# Fitting an antibody Fv to a CENP-V/GFA domain protein

How can one binder suit a surface that mixes prolines and aromatic rings with acids and bases, much of it on loops? Burying nonpolar groups pays only if the neighbouring charges find partners or stay in water. That is the problem posed by this target, a CENP-V/GFA domain-containing protein from Aspergillaceae. All structures and binding outcomes here come from prediction, and none is measured.

Target sequence: MSFFPTPTSERSTHQGSCHCGAVRFHFSLSPPLSEYPVVNCNCSICSKNGYLLVYPSLKDFTLESGDETIRTHQFGRHQAKHEFCGTCGSSCFIRLVGEDAPSIVAVNVRLLEECDLDKLNYKKVDGRSF

Starting Fv: VH: DVQLQESGPSLVKPSQTLSLTCSVTGDIKSIYGLSWIRKFPGNRLEYMGYVDFNGGSLYNPSLKSRISITRDTSKNQYYLDLNSVTTEDTATYYCANMSFGYWGQGTLVTVSA VL: DIVLTQSPATLSVTPGNSVSLSCRASQSVGKFVHWYQQKSHESPRLLIKYTKHRDSGIPSRFSGSGSGTDFTLSINSVETEDFGMYFCQQEGYDLPTFGGGTKLEIK

A model of the two together, with the target as the first chain:
Amino acid sequence: MSFFPTPTSERSTHQGSCHCGAVRFHFSLSPPLSEYPVVNCNCSICSKNGYLLVYPSLKDFTLESGDETIRTHQFGRHQAKHEFCGTCGSSCFIRLVGEDAPSIVAVNVRLLEECDLDKLNYKKVDGRSF
Amino acid sequence: DVQLQESGPSLVKPSQTLSLTCSVTGDIKSIYGLSWIRKFPGNRLEYMGYVDFNGGSLYNPSLKSRISITRDTSKNQYYLDLNSVTTEDTATYYCANMSFGYWGQGTLVTVSA
Amino acid sequence: DIVLTQSPATLSVTPGNSVSLSCRASQSVGKFVHWYQQKSHESPRLLIKYTKHRDSGIPSRFSGSGSGTDFTLSINSVETEDFGMYFCQQEGYDLPTFGGGTKLEIK
Repeated sequence: MSFFPTPTSERSTHQGSCHCGAVRFHFSLSPPLSEYPVVNCNCSICSKNGYLLVYPSLKDFTLESGDETIRTHQFGRHQAKHEFCGTCGSSCFIRLVGEDAPSIVAVNVRLLEECDLDKLNYKKVDGRSF
Repeated sequence: DVQLQESGPSLVKPSQTLSLTCSVTGDIKSIYGLSWIRKFPGNRLEYMGYVDFNGGSLYNPSLKSRISITRDTSKNQYYLDLNSVTTEDTATYYCANMSFGYWGQGTLVTVSA
Repeated sequence: DIVLTQSPATLSVTPGNSVSLSCRASQSVGKFVHWYQQKSHESPRLLIKYTKHRDSGIPSRFSGSGSGTDFTLSINSVETEDFGMYFCQQEGYDLPTFGGGTKLEIK
């Protein structure tokens, strides 16, 4: 079992933006998105923000614009930064805090361009039981 | 590469607590958590649970009242405690990384009076 | 719990012949099935991840296919080093589960 999928020999590349366009980004994934276990967690923050998450490596992720527009929400032990567009409110990314945190970023696939959410493969996570 | 090694007693009496250690060497920064899996006589594998890089854990519901998985980051060690064991807990116990790409060699624990 | 049923329980084969091992899930697991080999007195070895992707160092004679509930591990031209146990495992839910295994033995 894996929190973050181990890369395979295949990759896919994706672009996305918030609703207003101020936040723009691209990344690549392995395994490809069509085979990726996209996380659908039922915990409070994930439900309220509408997260459907993938976890590209930071080296494979580029924020193209909107760094100055992004606002952050933290709670509990402040181990994760929940990033959203300060203009339109779109829930964009989760960044992990700490020296021991893996070098990944969580990306909400609802923001991807040219993506049919109904054709993705979801891994269901019961976060309410934690 | 990372190396995983289980250690602990090979014999435990019924009603006692089974306690095992997984020691991690090599590329320890590539480990973002650790899982325990056991193999019963007859080759059935059972996922027991994990502890992640934040100390969060998930346990198999069938074990949830009896199991604890913890870690000591200063020692690069992970621990399994299974309370109130019976002979049905006799198995080979493995630790593995989160993707199950690296496994320890396994340790047989026999629960017997 | 997602039950994975592997068949056959034992498969006898002459080296050089090809075989297919079946794994059926009690409900859909998408493409999130992995395959492991375990030889006597050894730890499980990851062979195939996400249905079809060989792990590093796995010979090309191993391949996987399937989706949803039906998955297959194929071994083309079985070699003597391939005999042992084979397990499937699902990652479609938080709790991983394993199949009961198929023993591949020399005919």

Binder residues are marked VH or VL and numbered sequentially along each chain, not by an antibody scheme. Each candidate is built on and compared with the current lead, initially the starting Fv.

## 1. VH Asp52Trp + VL Phe32Arg

VH Asp52 in CDR-H2 touches target Phe3, while VL Phe32 in CDR-L1 meets target Tyr36, Pro37 and Asn121. What follows from changing both?

Result: The candidate ranks far worse and is dropped. No reliable binding arrangement emerges. Tryptophan may crowd its site, or arginine may bury a charge, but their effects cannot be separated.

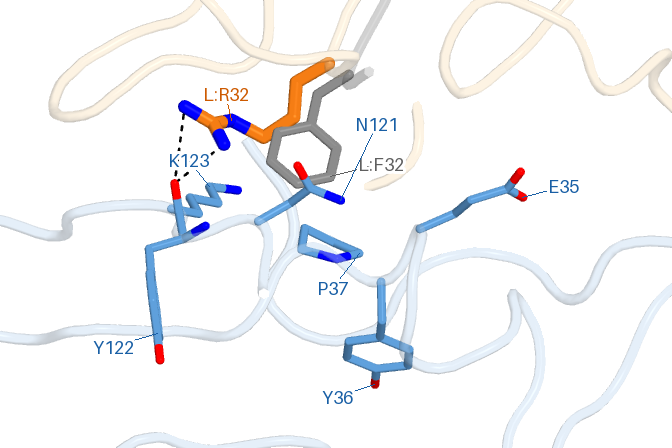
VL Phe32Arg near target Tyr36, Pro37 and Asn121, with the old side chain gray, the new one orange and the target blue. In every panel, a dashed line is a polar contact in that particular model; the discussion ignores those that don't recur across predictions.

## 2. VL Asp94Asn

In CDR-L3, VL Asp94 touches target Val125 and hydrogen-bonds to the Asp126 backbone. Does its charge matter?

Result: Predicted binding is essentially unchanged, so aspartate stays. Asparagine keeps both interactions and adds contacts that include target Lys124 and Phe130. The charge appears dispensable.

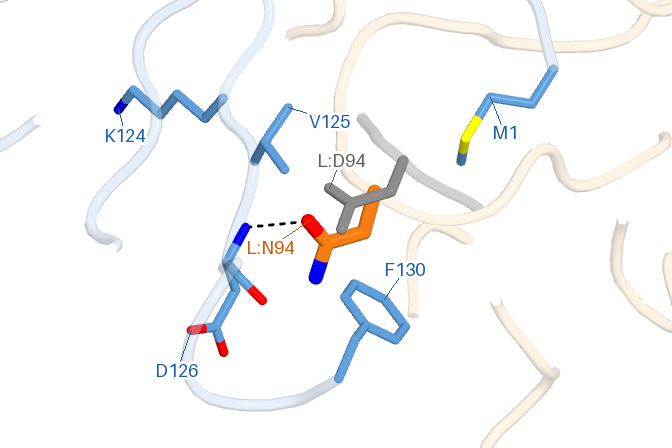
VL Asp94Asn beside target Lys124, Val125 and Asp126.

## 3. VL Tyr50Leu

VL Tyr50 in CDR-L2 rests against target Pro5, Pro31 and Pro37. How does leucine compare?

Result: Predicted binding is weaker, and tyrosine remains. Leucine reaches only Pro31, suggesting that a broad aromatic face is needed to span these prolines.

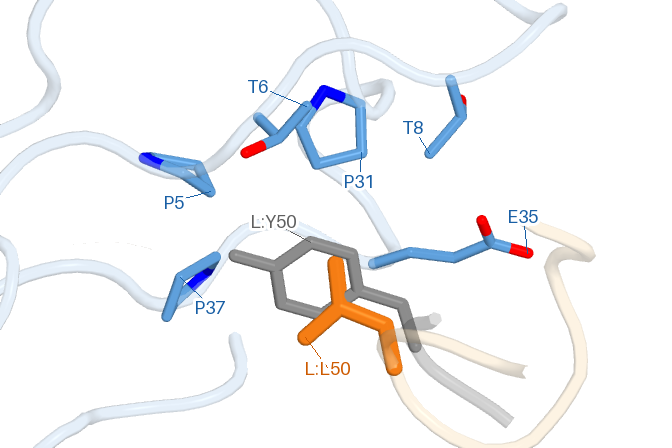
VL Tyr50Leu among target Pro5, Pro31 and Pro37.

## 4. VH Asn97Val

VH Asn97 in CDR-H3 has no lasting contact with the target. What does a nonpolar replacement do?

Result: The ranking holds level, and the change is set aside. Valine also misses the target, which probably explains the indifference despite some shifts in other contacts.

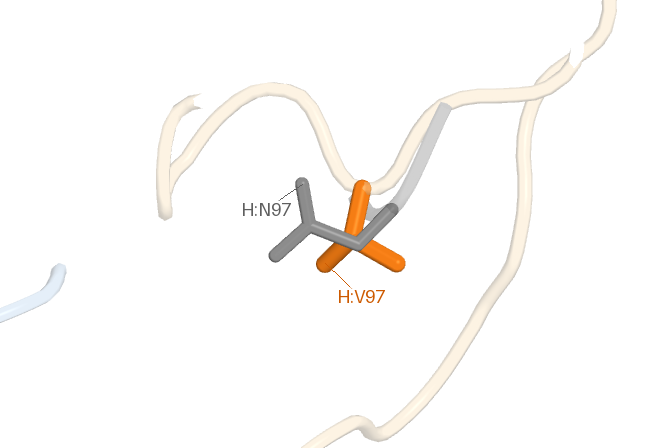
VH Asn97Val, with no target residue near enough to draw.

## 5. VH Phe53Val

The CDR-H2 ring of VH Phe53 covers target Ala101 and Pro102. What happens with a smaller hydrophobe?

Result: This candidate ranks worse, so phenylalanine stays. Valine retains only Pro102, and contacts with target Met1 disappear elsewhere. It is probably too short to cover this loop.

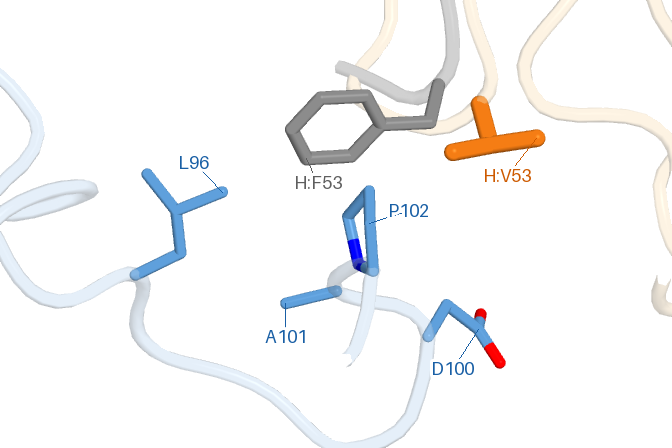
VH Phe53Val beside target Ala101 and Pro102.

## 6. VL His53Asn

VL His53 in CDR-L2 touches target Thr8 and Glu10 and hydrogen-bonds to Glu35. How does an amide fare?

Result: There is no clear shift in predicted binding, and histidine is retained. Asparagine touches only Thr8, so the lost glutamate contacts seem to contribute little.

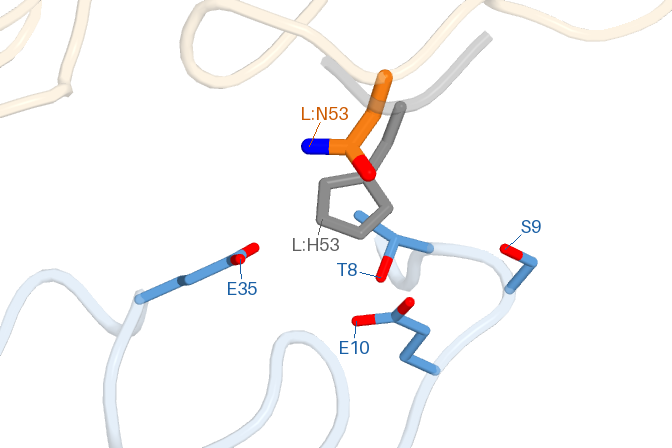
VL His53Asn near target Thr8, Glu10 and Glu35.

## 7. VH Asp52Leu

VH Asp52 sets a carboxylate beside target Phe3. What does a hydrophobe of similar size do?

Result: It ties with the current lead and is not adopted. Leucine also touches Phe3, while other contacts come and go. The position appears to tolerate either polarity at this size.

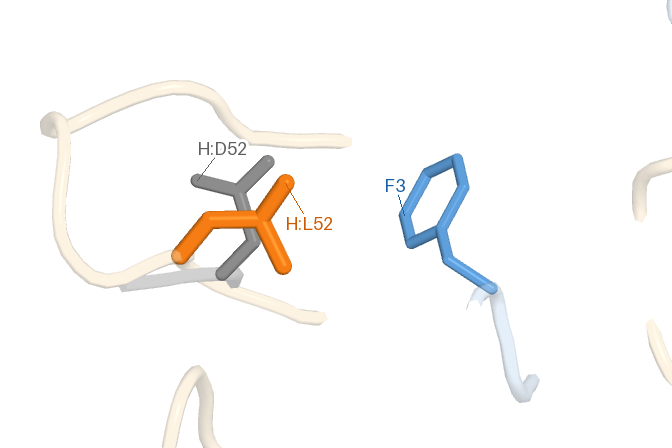
VH Asp52Leu beside target Phe3.

## 8. VL Tyr50Phe

VL Tyr50 carries a hydroxyl on the ring that meets target Pro5, Pro31 and Pro37. Does removing it matter?

Result: Predicted binding is comparable, leaving tyrosine in place. Phenylalanine keeps the proline contacts. Together with the leucine candidate, this points to the ring as the useful feature.

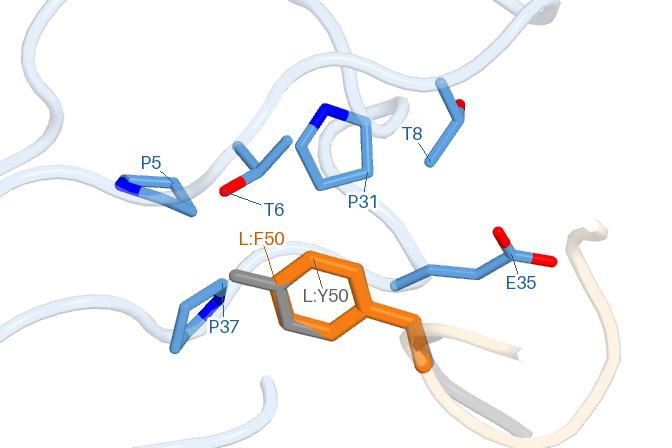
VL Tyr50Phe among target Pro5, Pro31 and Pro37.

## 9. VH Tyr32Arg

VH Tyr32 in CDR-H1 lies against target Pro102. How does a long, charged side chain compare?

Result: Arginine gives weaker predicted binding and is discarded. It touches both Pro102 and target Phe4 but forms no salt bridge. An unpaired charge in these nonpolar surroundings may cost more than the added contact returns.

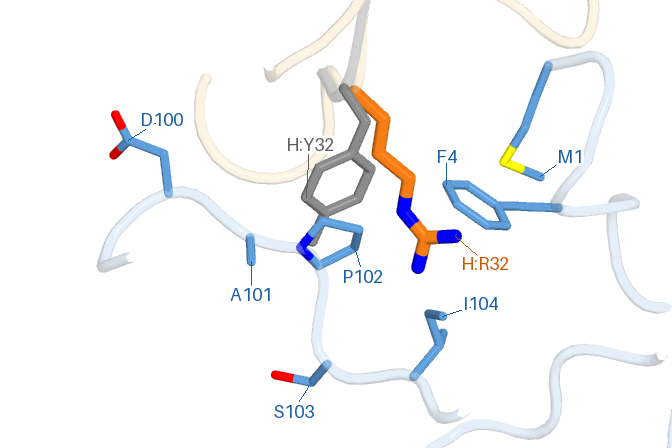
VH Tyr32Arg near target Phe4 and Pro102.

## 10. VL Glu91Tyr

VL Glu91 in CDR-L3 forms a salt bridge with target Lys123. What is the effect of an aromatic ring here?

Result: The candidate ranks on a par with the current lead, which keeps glutamate. Tyrosine lies against target Phe3 and Lys123, perhaps making up for the lost ion pair.

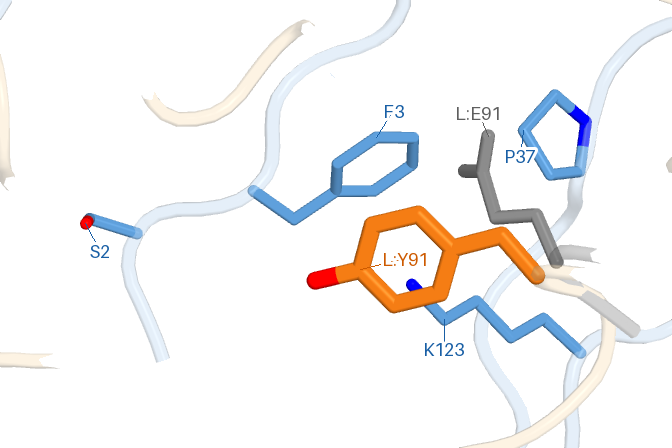
VL Glu91Tyr near target Phe3 and Lys123.

## 11. VH Leu58Arg

VH Leu58 in CDR-H2 touches target Phe130. How does this contact respond to a charge?

Result: Predicted binding hardly moves, and leucine stays. Arginine still meets Phe130, possibly using its hydrocarbon stem much as leucine uses its side chain.

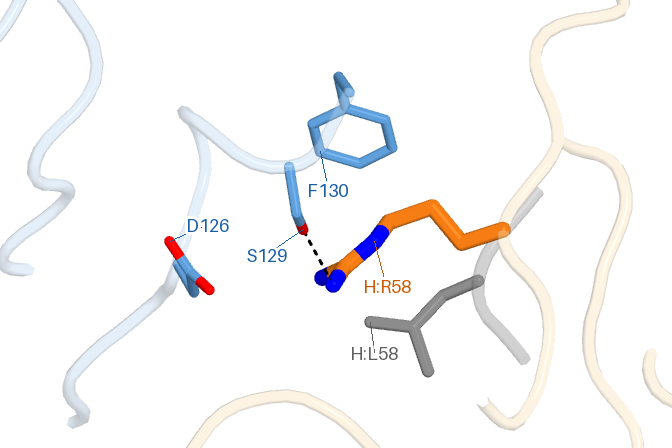
VH Leu58Arg near target Asp126 and Phe130.

## 12. VH Ser99Asn

VH Ser99 in CDR-H3 hydrogen-bonds to target Thr6. What does a longer polar group do?

Result: Predicted binding is stronger, and this becomes the current lead. Asparagine keeps the Thr6 bond. VH Tyr32 and VH Tyr50 gain hydrogen bonds to the backbone of target Phe4 and Met1, respectively, while VH Met98 and VL Pro96 release Met1. The benefit may come from reseating the target's N-terminal segment.

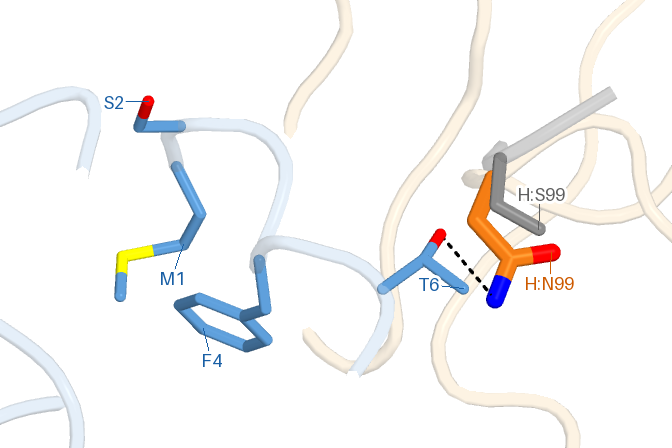
VH Ser99Asn near target Met1, Phe4 and Thr6.

## 13. VH Gly56Glu

VH Gly56 in CDR-H2 makes no persistent target contact. What comes of adding an acidic side chain?

Result: The ranking is little altered, so glycine remains. Glutamate hydrogen-bonds to target His78, but VH Asn54 loses its packing against target Gln79, possibly cancelling the gain.

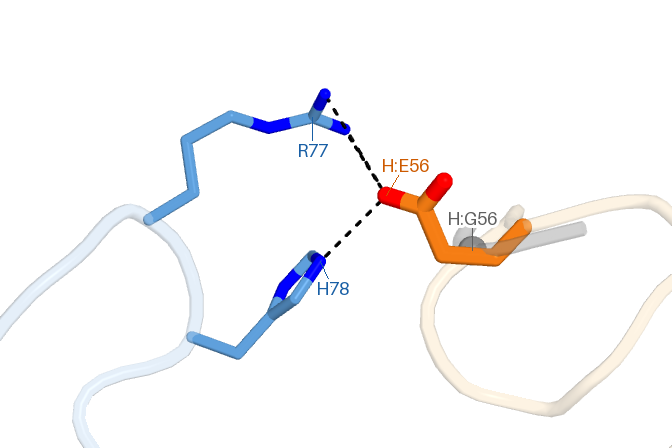
VH Gly56Glu beside target Arg77 and His78.

## 14. VL Gly92Ile

VL Gly92 in CDR-L3 forms a backbone-to-backbone hydrogen bond with target Lys124. How does a branched side chain affect the fit?

Result: Isoleucine ranks worse and is rejected. The backbone bond survives, but VH contacts with target Met1, Phe4 and Asp100 are lost. The bulk may strain the loop or shift the Fv.

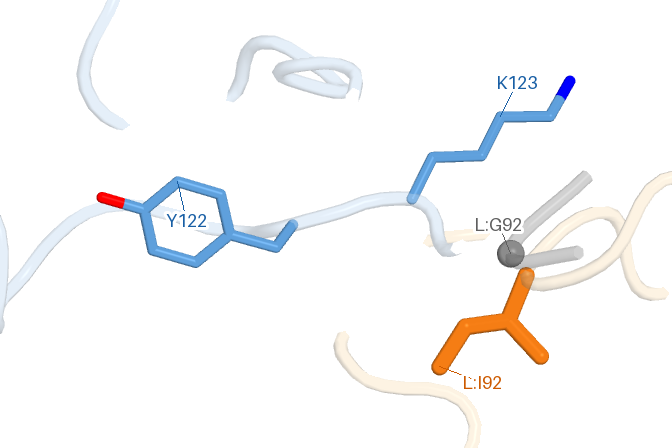
VL Gly92Ile near target Tyr122 and Lys123.

## 15. VL Lys52Arg + VL Tyr93Asp

VL Lys52 in CDR-L2 pairs with target Glu35, while VL Tyr93 in CDR-L3 only grazes target Lys123 and Lys124. How do the changes fare together?

Result: The pair ranks better, and both enter the current lead. Arginine forms salt bridges with target Glu10 and Glu35. Aspartate still only brushes the lysines, though its charge complements theirs. Either change, or both, could be responsible.

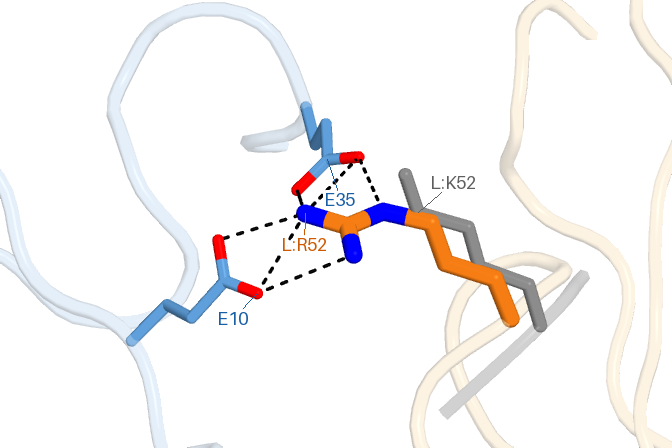
VL Lys52Arg beside target Glu10 and Glu35.

## 16. VL Phe32Leu

VL Phe32 sits against target Tyr36, Pro37 and Asn121. What does a smaller nonpolar residue do here?

Result: Leucine yields stronger predicted binding and is carried forward. It keeps Pro37 and Asn121 and trades Tyr36 for target Lys123, while VL Lys31 gains a backbone hydrogen bond to Asn121. Less bulk may let CDR-L1 settle closer, outweighing lost VH contacts with target Asp100.

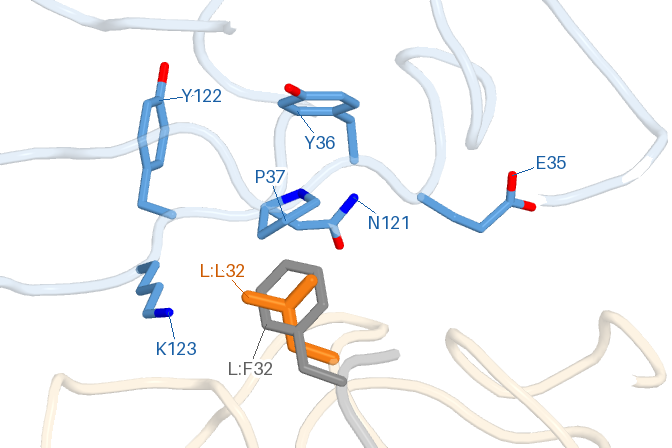
VL Phe32Leu near target Pro37, Asn121 and Lys123.

## What this target wants from a binder

The best design combines VH Ser99Asn + VL Phe32Leu + VL Lys52Arg + VL Tyr93Asp. It ranks far better than the start, with a confidently predicted interface.

Final Fv: VH: DVQLQESGPSLVKPSQTLSLTCSVTGDIKSIYGLSWIRKFPGNRLEYMGYVDFNGGSLYNPSLKSRISITRDTSKNQYYLDLNSVTTEDTATYYCANMNFGYWGQGTLVTVSA VL: DIVLTQSPATLSVTPGNSVSLSCRASQSVGKLVHWYQQKSHESPRLLIKYTRHRDSGIPSRFSGSGSGTDFTLSINSVETEDFGMYFCQQEGDDLPTFGGGTKLEIK

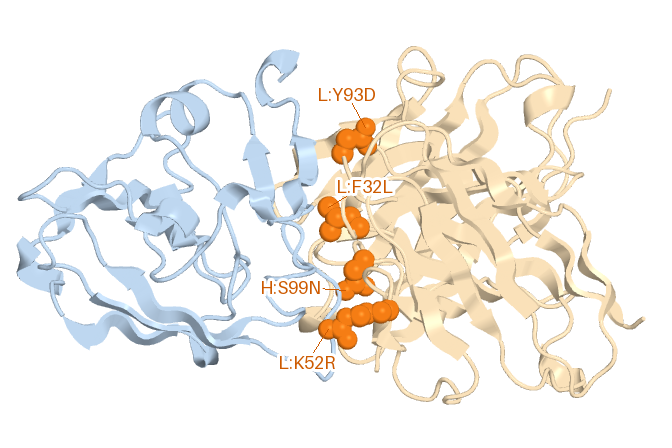
The final complex, with the target pale blue, the binder pale orange and the changed side chains as orange spheres.

The predictions favor aromatic rings against the target's prolines: tyrosine or phenylalanine at VL 50 across Pro5, Pro31 and Pro37, and VH Tyr32 and VH Phe53 at Pro102. At VL 32, beside target Pro37 and Asn121, they prefer the more compact leucine.

Among polar groups, they favor asparagine at VH 99, near the target's N-terminus, and the combination of VL Arg52 facing target Glu10 and Glu35 with VL Asp93 near target Lys124. Glycine suits VL 92, where CDR-L3 pairs with the target's backbone.

They disfavor smaller aliphatic residues at VL 50 and VH 53, arginine at VH 32, isoleucine at VL 92, and VH Trp52 combined with VL Arg32. An extra hydrogen bond or contact does not by itself ensure stronger predicted binding, because the rest of the interface can shift in response.